# Nanobody design against an Actinocrinis STAS domain-containing protein

Target, a STAS domain-containing protein from Actinocrinis: MSGSTRKDTLVLTTTNEPPGLSVSGVLDIPDVDAFSLALHEAATRVEGNVSVDLSGLRAACAEGLLAMVNAARRLASEDRQLIARSLSTPQRQLLKLAGWDRAPGLVVAE

Starting nanobody, numbered sequentially along the chain: DVQLVESGGGLVQPGGSLRLSCAASESLLSLLLIAWYRQGPGEQRELVAVIFIGGRPGYADSVKGRFTISRDNAKNMVYLLMSNLRPEDTAVYYCNRDDMEPWGQGTQVTVSS

Structure prediction before any mutation:
Amino acid sequence: MSGSTRKDTLVLTTTNEPPGLSVSGVLDIPDVDAFSLALHEAATRVEGNVSVDLSGLRAACAEGLLAMVNAARRLASEDRQLIARSLSTPQRQLLKLAGWDRAPGLVVAE
Amino acid sequence: DVQLVESGGGLVQPGGSLRLSCAASESLLSLLLIAWYRQGPGEQRELVAVIFIGGRPGYADSVKGRFTISRDNAKNMVYLLMSNLRPEDTAVYYCNRDDMEPWGQGTQVTVSS
Repeated sequence: MSGSTRKDTLVLTTTNEPPGLSVSGVLDIPDVDAFSLALHEAATRVEGNVSVDLSGLRAACAEGLLAMVNAARRLASEDRQLIARSLSTPQRQLLKLAGWDRAPGLVVAE
Repeated sequence: DVQLVESGGGLVQPGGSLRLSCAASESLLSLLLIAWYRQGPGEQRELVAVIFIGGRPGYADSVKGRFTISRDNAKNMVYLLMSNLRPEDTAVYYCNRDDMEPWGQGTQVTVSS
């Protein structure tokens, strides 16, 4: 019990092919500001769409998912998209119940 | 970390009603939402309902129109009022902040004649 890994450190990695961000570990409330900044930096680095690979993301708070949705909305104002790849089943369910799956600029992909 | 404790489960006949409670150890105002999940025998845990900090609810299609989620910020409580219960609603029900560890022990709901 004590000393077991209940929560991994969030790791954010810039990607180039496709351009964007790779996310692993656990995205909890204290991490949301860092995640928001990384999304902004990824969007600033390129002029096209931003790909977010979530395959390494084991858990995410709703606040973190909302930060990604808001990044997608900002990209939509520039005719760009945030492509969220490999969202888990629980994360997809939350997006649907929250109505975020249809946010402008968000593409939920493999 | 916020600890969430479920209660209010029981045995009920089809068509009956039951109200589940979720007691939070800290202020609910620190969280964007609280959710109810359920897990039937041999099944994966599924999202049933959410309630946002501002009070807006969301429901899975399987329970829409039958279940009502609500919150009482002063008491740090979230409730799930379940109406017109069916045998397929039989499950252990959990409240959680958004599919994040730790999970509570849950509360058993059994719908049987």

All structures and binding effects described here are computed predictions, not measurements.

## Round 1

With Leu32→Glu + Gly58→His + Tyr59→Gly + Asp99→Glu, the binder's hold on the target is predicted to loosen greatly. No reliable complex emerges. In the starting design, CDR1 Leu32 rests against target Ala62, Glu63, Leu66 and Trp100, and CDR3 Asp99 against target Pro90, while the two CDR2 residues only graze target Leu97. Glutamate at 32 may suit this largely nonpolar, partly acidic patch poorly.

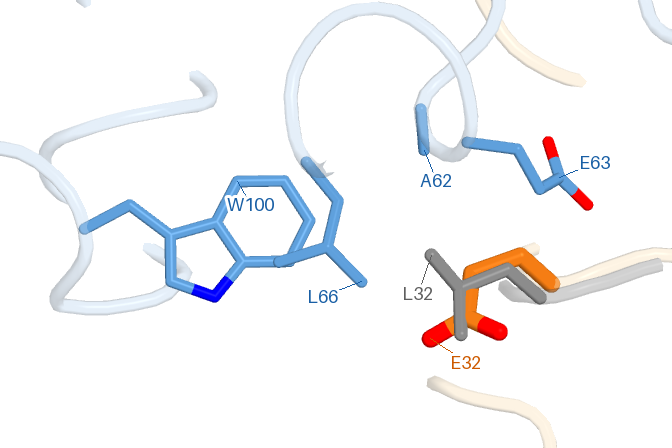
Leu32→Glu near target Ala62, Glu63, Leu66 and Trp100, with the old side chain gray, the new one orange and target residues blue. Dashes in these pictures mark polar contacts in a single prediction; the description keeps to bonds found in a majority of the models.

## Round 2

Phe52→Ala + Arg97→Asn + Asp99→Ala leaves the nanobody a much weaker predicted binder than the baseline. Its placement becomes uncertain. The mutations remove the CDR2 ring that meets target Ala98 and Trp100, the CDR3 charge that forms a salt bridge with target Asp28, and part of the residue beside target Pro90. Any of these losses could contribute.

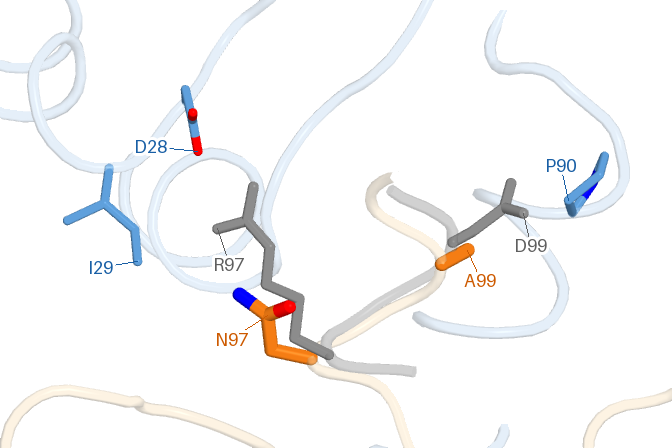
Arg97→Asn and Asp99→Ala with target Asp28, Ile29 and Pro90.

## Round 3

According to the prediction, the Leu33→Ile + Tyr59→Arg variant binds worse than the baseline. CDR1 Ile33 keeps leucine's contact with target Ala62 and adds target Leu94, while Arg59 skims target Leu97 as tyrosine did. These contacts do not explain the decline.

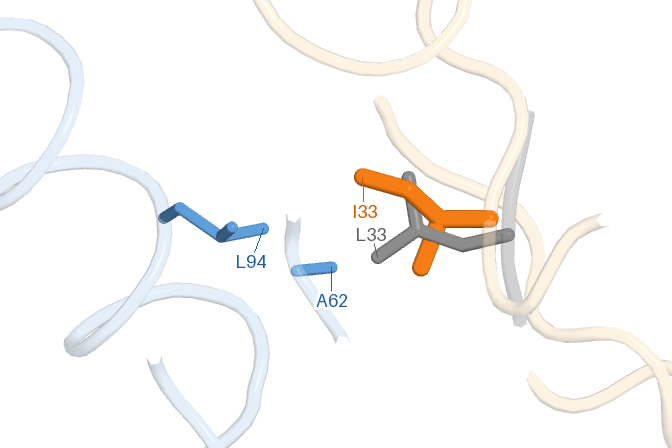
Leu33→Ile with target Ala62 and Leu94.

## Round 4

After Leu32→Lys + Arg97→Tyr + Asp98→Glu, the binder is expected to hold on far more loosely than the baseline. It has no dependable docked position. Lysine puts a charge on the patch Leu32 covered, and tyrosine cannot reproduce the salt bridge to target Asp28. CDR3 Asp98 hydrogen-bonds to the target Ala62 backbone but lies near acidic target Glu63, so a longer acid would probably not relieve that repulsion.

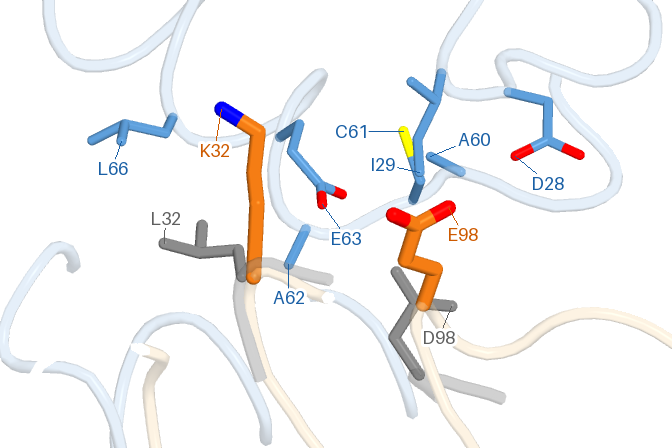
Asp98→Glu and Leu32→Lys laid onto the baseline pose, with target Asp28, Ala62, Glu63 and Leu66.

## Round 5

Provided Ile34→Val + Phe52→His + Gly54→Asp are present, the predicted hold tightens. His52 preserves phenylalanine's contacts with target Ala98 and Trp100 and adds a hydrogen bond to the Ala98 backbone. Histidine offers both a flat ring and a polar nitrogen, which plausibly suits this spot. Binder positions 34 and 54 make no lasting target contact before or after, though indirect effects remain possible. This variant becomes the baseline.

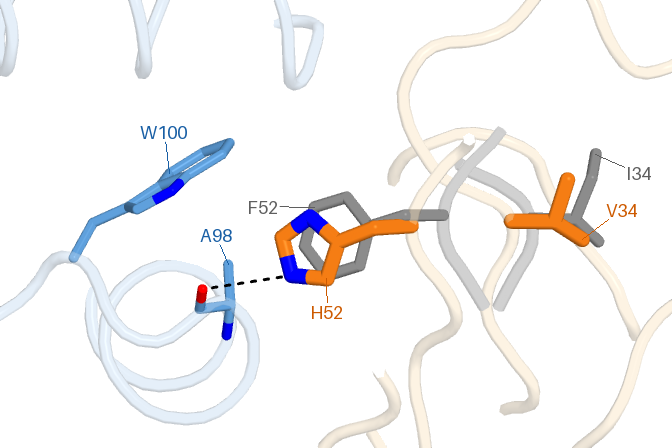
Phe52→His and Ile34→Val with target Ala98 and Trp100.

## Round 6

Leu32→Gly + Leu33→Phe + Asp98→Glu makes for a far weaker binder in the model. No trustworthy pose is found. Glycine strips away the side chain covering target Leu66 and Trp100, phenylalanine adds bulk where Leu33 meets target Ala62 and Leu94, and Glu98 retains the charge that lay near target Glu63.

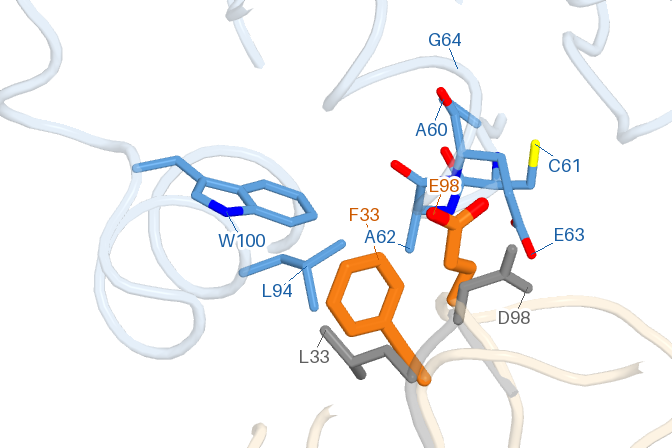
Asp98→Glu and Leu33→Phe laid onto the baseline pose, with target Ala62, Glu63, Leu94 and Trp100.

## Round 7

The Leu33→Tyr + Asp98→Trp + Asp99→Arg + Met100→Phe variant is predicted to bind much worse than the baseline. The complex cannot be modelled with confidence. Baseline Asp98 sits against target Cys61 and Ala62, and flexible Met100 lies along target Asp28, Ala59 and Ala60. Enlarging these residues and their neighbors together may crowd CDR3 off this surface.

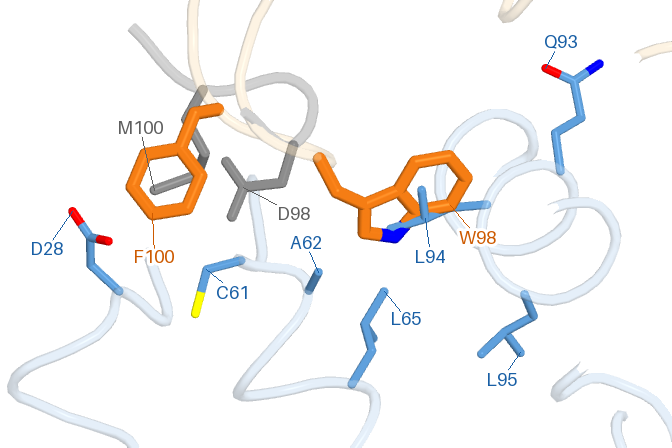
Met100→Phe and Asp98→Trp laid onto the baseline pose, with target Asp28, Cys61, Ala62 and Leu94.

## Round 8

After Leu31→Ala + Leu33→Ile + Arg56→Gly + Tyr59→Phe, the computed grip is far looser than the baseline's. Removing CDR2 Arg56 costs a hydrogen bond to the target Ala98 backbone, and binder Asp98 no longer nestles against target Ala62. Ile33 additionally reaches target Trp100, evidently without compensating. Binder positions 31 and 59 remain marginal contacts.

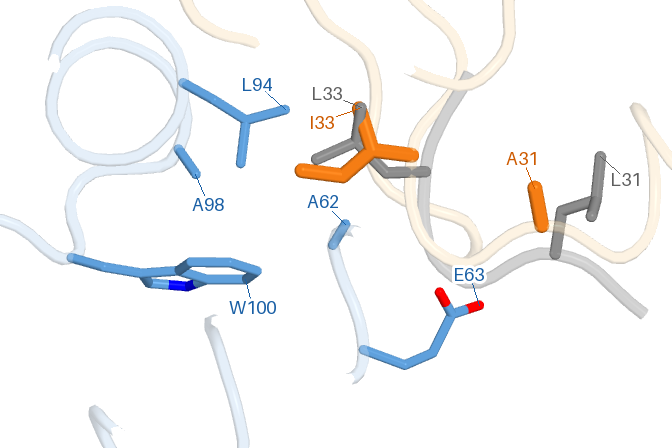
Leu33→Ile and Leu31→Ala with target Ala62, Glu63, Leu94 and Trp100.

## Round 9

With Arg56→Leu + Gly58→Val + Tyr59→Asp + Asp98→Asn, the hold is expected to loosen greatly. Asn98 removes the repulsion with target Glu63 but trades target Cys61 and Ala62 for Leu94 and a hydrogen bond to the Ala60 backbone. Val58 gains contact with target Leu97, whereas framework Leu47 loses target Leu94. The Arg56 hydrogen bond disappears again, suggesting that it matters.

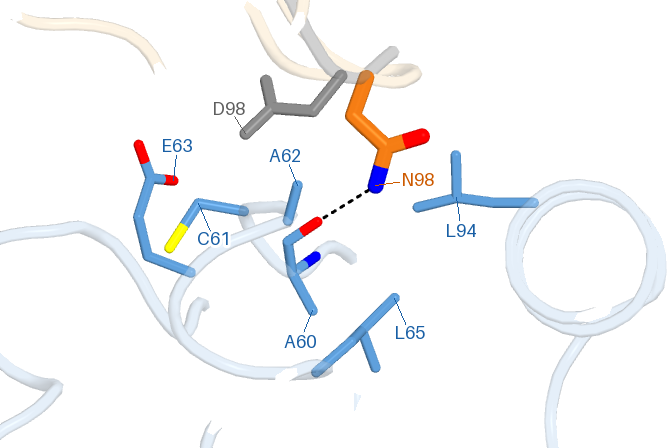
Asp98→Asn with target Ala60, Cys61, Ala62, Glu63 and Leu94.

## Round 10

Ser30→His + Asp98→Gly leaves the nanobody a much stronger predicted binder. Gly98 gives up aspartate's hydrogen bond and its charge near target Glu63, and only brushes target Ala60, Cys61, Ala62 and Leu94. Binder Arg97 now makes a backbone-to-backbone hydrogen bond with target Ala62, and the Leu47 backbone bonds to target Gln93, although binder Asp1 approaches like-charged target Asp28.

Removing the side chain may let CDR3 settle closer. CDR1 His30 makes only glancing contacts, so glycine is the likelier cause, though it is not tested alone. Both mutations enter the baseline.

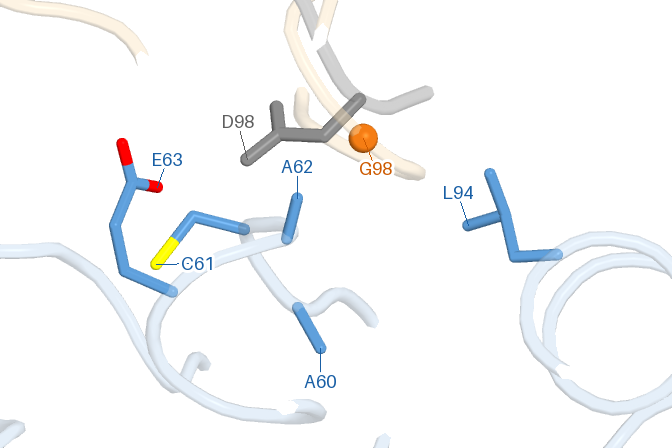
Asp98→Gly with target Ala60, Cys61, Ala62, Glu63 and Leu94.

## Round 11

According to the prediction, the Leu32→Glu + Gly58→Asn + Gly98→Tyr + Asp99→Val variant binds far worse than the baseline. Tyr98 hydrogen-bonds to target Asp28, Val99 extends to target Leu65, Gln91 and Leu94, and Asn58 meets target Leu97. However, Glu32 loses target Ala62, and binder His52 and Leu47 lose their hydrogen bonds. The new contacts may come at the cost of displacing established ones.

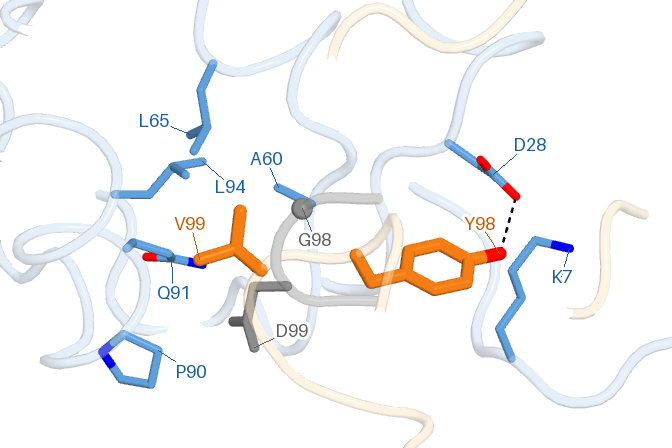
Asp99→Val and Gly98→Tyr with target Asp28, Leu65, Pro90, Gln91 and Leu94.

## Round 12

After Leu31→Ile + Leu32→Asp + Arg56→Glu + Asp99→Ser, the modelled binder holds on more loosely than the baseline. Asp32 keeps its backbone hydrogen bond to target Glu63 but places a like charge beside it and loses target Ala62, Leu66 and Trp100. Glu56 lacks arginine's bond to target Ala98. Ser99 adds a hydrogen bond to the target Ala60 backbone and binder Leu33 gains nonpolar contacts, apparently too little to offset these losses.

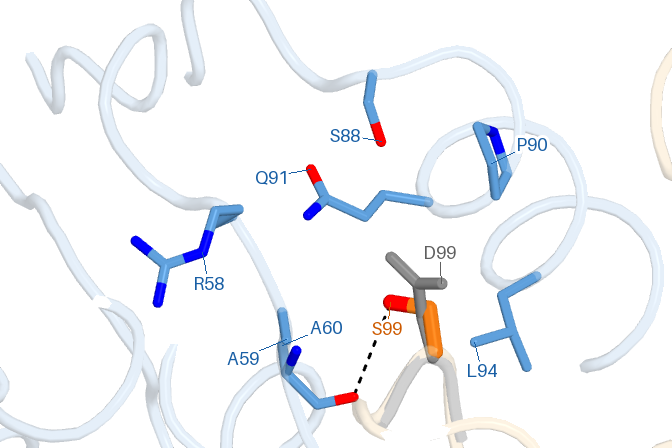
Asp99→Ser with target Ala59, Ala60, Pro90 and Gln91.

## Round 13

With Leu33→Tyr + Ala35→Ser + His52→Leu + Tyr59→Phe, the predicted hold loosens sharply. Leu52 still touches target Ala98 but loses histidine's hydrogen bond and its contact with target Trp100, consistent with a preference for a polar ring here. Tyr33 reaches target Leu94, while binder Ser35 and Leu47 lose touch with it.

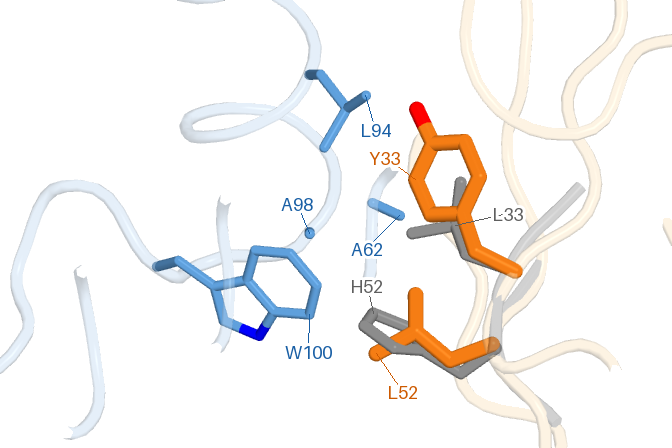
Leu33→Tyr and His52→Leu with target Ala62, Leu94, Ala98 and Trp100.

## Round 14

Leu33→Gly + Gly98→Tyr yields a far weaker binder in the prediction. No convincing complex forms. Both baseline residues border target Ala62, so the pair may leave a gap at CDR1 while crowding CDR3.

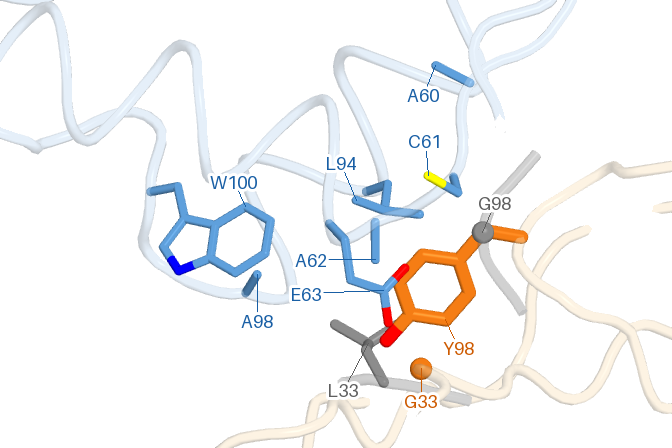
Gly98→Tyr and Leu33→Gly with target Cys61, Ala62, Leu94 and Trp100.

## Round 15

The Leu31→Met + Leu33→Phe + Val50→Leu + Asp99→Val variant is computed to bind worse than the baseline. Phe33 spreads onto target Leu94 and Trp100, CDR2 Leu50 onto target Ala98, and Val99 onto target Gln91. Binder His52 loses both its bond to target Ala98 and its contact with target Trp100, suggesting that the larger neighbors compete for its space.

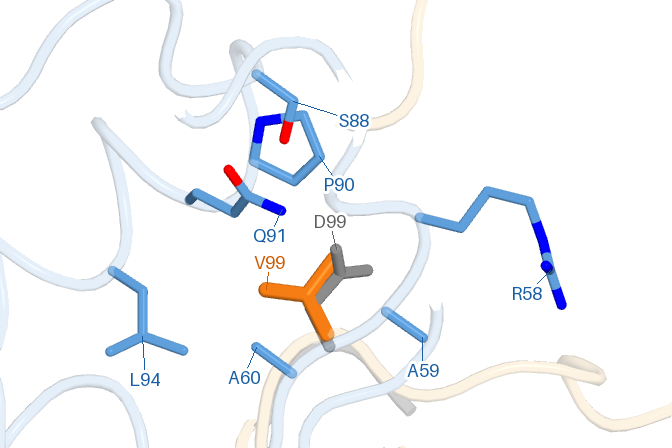
Asp99→Val with target Ala60, Pro90, Gln91 and Leu94.

## Round 16

After His30→Ser + Leu32→Val + Pro57→Thr + Glu101→Ile, the binder is predicted to hold on more tightly than the baseline. CDR3 Glu101 had a salt bridge with target Arg58 but lay near acidic target Asp8. Ile101 exchanges both interactions for nonpolar contact with target Val26 and Ala59. Val32 keeps target Ala62, Glu63 and Leu66, while binder Leu33 takes over target Trp100 and also reaches target Ala98.

Better-matched nonpolar surfaces may explain the gain, although no mutation is isolated. Thr57 makes no persistent contact, and the return to Ser30 suggests histidine was dispensable. All four mutations are carried forward.

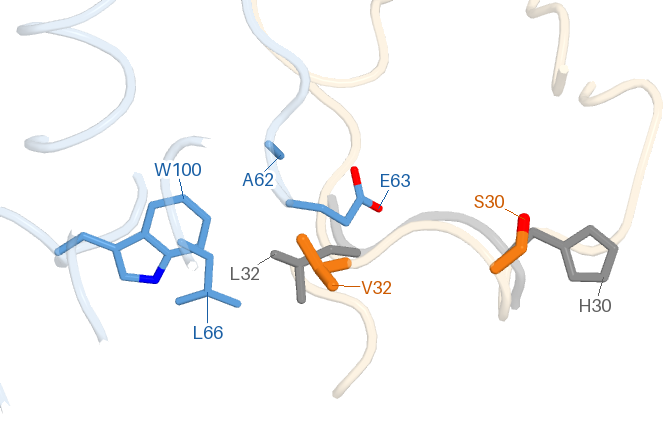
Leu32→Val and His30→Ser with target Ala62, Glu63, Leu66 and Trp100.

## Round 17

Provided Leu31→Phe + Gly98→Tyr are present, the expected hold loosens greatly. Tyr98 lies against target Ala62, Leu65 and Leu94 and hydrogen-bonds to the backbones of target Pro90 and Gln91. Yet binder Val32 loses target Leu66, and Leu33 exchanges target Ala98 for Leu94. Since Phe31 remains peripheral, bulk at 98 may be shifting CDR1.

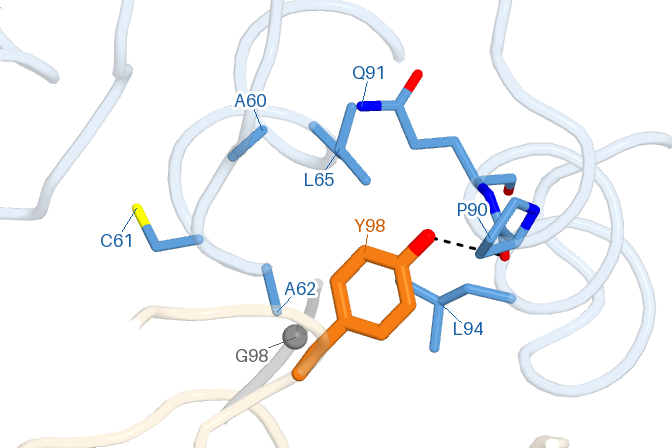
Gly98→Tyr with target Ala62, Leu65, Pro90, Gln91 and Leu94.

## Round 18

Ser30→Asn + Ala35→Met leaves the nanobody about as good a predicted binder as the baseline. Asn30 grazes target Ile29 and Glu63, as serine did. Met35 makes fuller contact with target Leu94, which binder Leu33 also reaches, but without evident benefit. The baseline is retained.

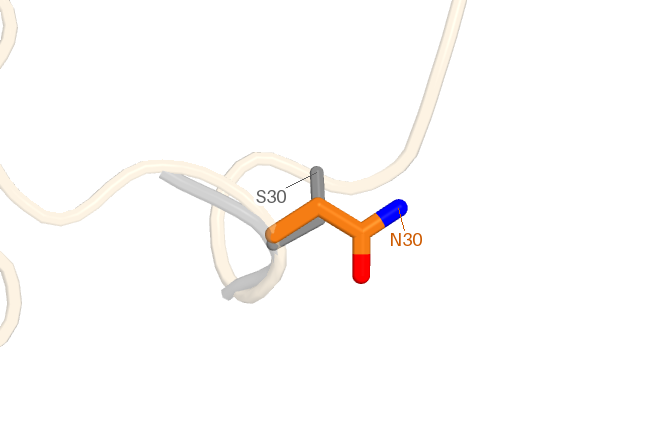
Ser30→Asn, with no target residue near enough to be drawn.

## Round 19

According to the prediction, the Val32→Leu + Leu33→Phe + Tyr59→Trp + Arg97→Phe variant binds far worse than the baseline. Its position on the target is unresolved. Phenylalanine cannot replace the Arg97 salt bridge to target Asp28, and Phe33 may crowd target Ala62, Ala98 and Trp100. Leu32 was accommodated in earlier baselines and is a less likely cause.

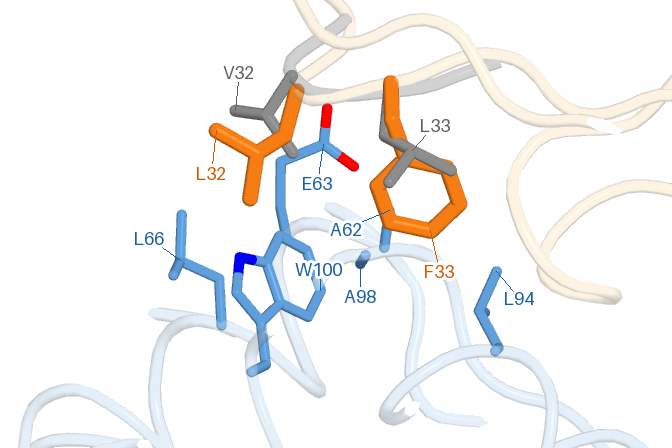
Leu33→Phe and Val32→Leu laid onto the baseline pose, with target Ala62, Leu66, Ala98 and Trp100.

## Final design and the target's preferences

The best design is the round 16 variant, which has a confidently modelled interface and is predicted to bind far better than the start. It carries Leu32→Val + Ile34→Val + Phe52→His + Gly54→Asp + Pro57→Thr + Asp98→Gly + Glu101→Ile.

Final sequence: DVQLVESGGGLVQPGGSLRLSCAASESLLSLVLVAWYRQGPGEQRELVAVIHIDGRTGYADSVKGRFTISRDNAKNMVYLLMSNLRPEDTAVYYCNRGDMIPWGQGTQVTVSS

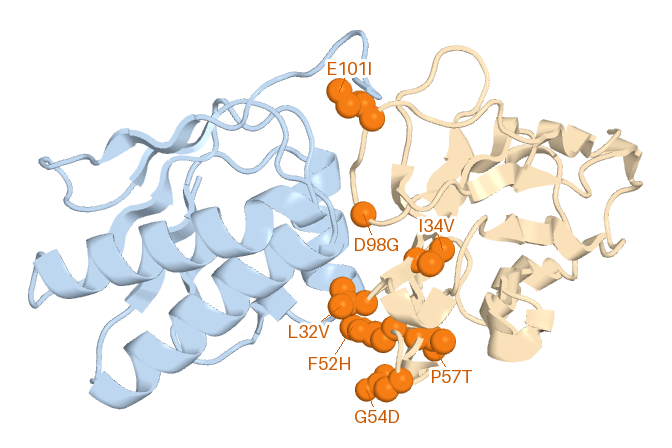
The final complex, with the target pale blue, the binder pale orange and side chains that differ from the start as orange spheres.

Every round combines mutations, so preferences at individual positions are inferences. Against the target's helices, the predictions favor moderate-sized nonpolar side chains: binder Val32 and Leu33 over target Ala62, Leu66, Ala98 and Trp100, and binder Leu47 and Val50 against target Leu97. They also favor the polar ring of binder His52, which hydrogen-bonds to target Ala98, and the retention of binder Arg56.

In CDR3, the predictions favor a positive Arg97 opposite target Asp28 and glycine at 98, with binder Arg97 and Asp99 making backbone hydrogen bonds to target Ala62 and Ala60. Nonpolar binder Met100 and Ile101 cover target Val26 and Ala59.

They disfavor a charge or glycine at binder position 32, replacement of Leu33 or Arg97, and acidic or bulky side chains at 98. Added contacts tend to bring no predicted gain when they displace those already made by the binder's CDR1 and His52.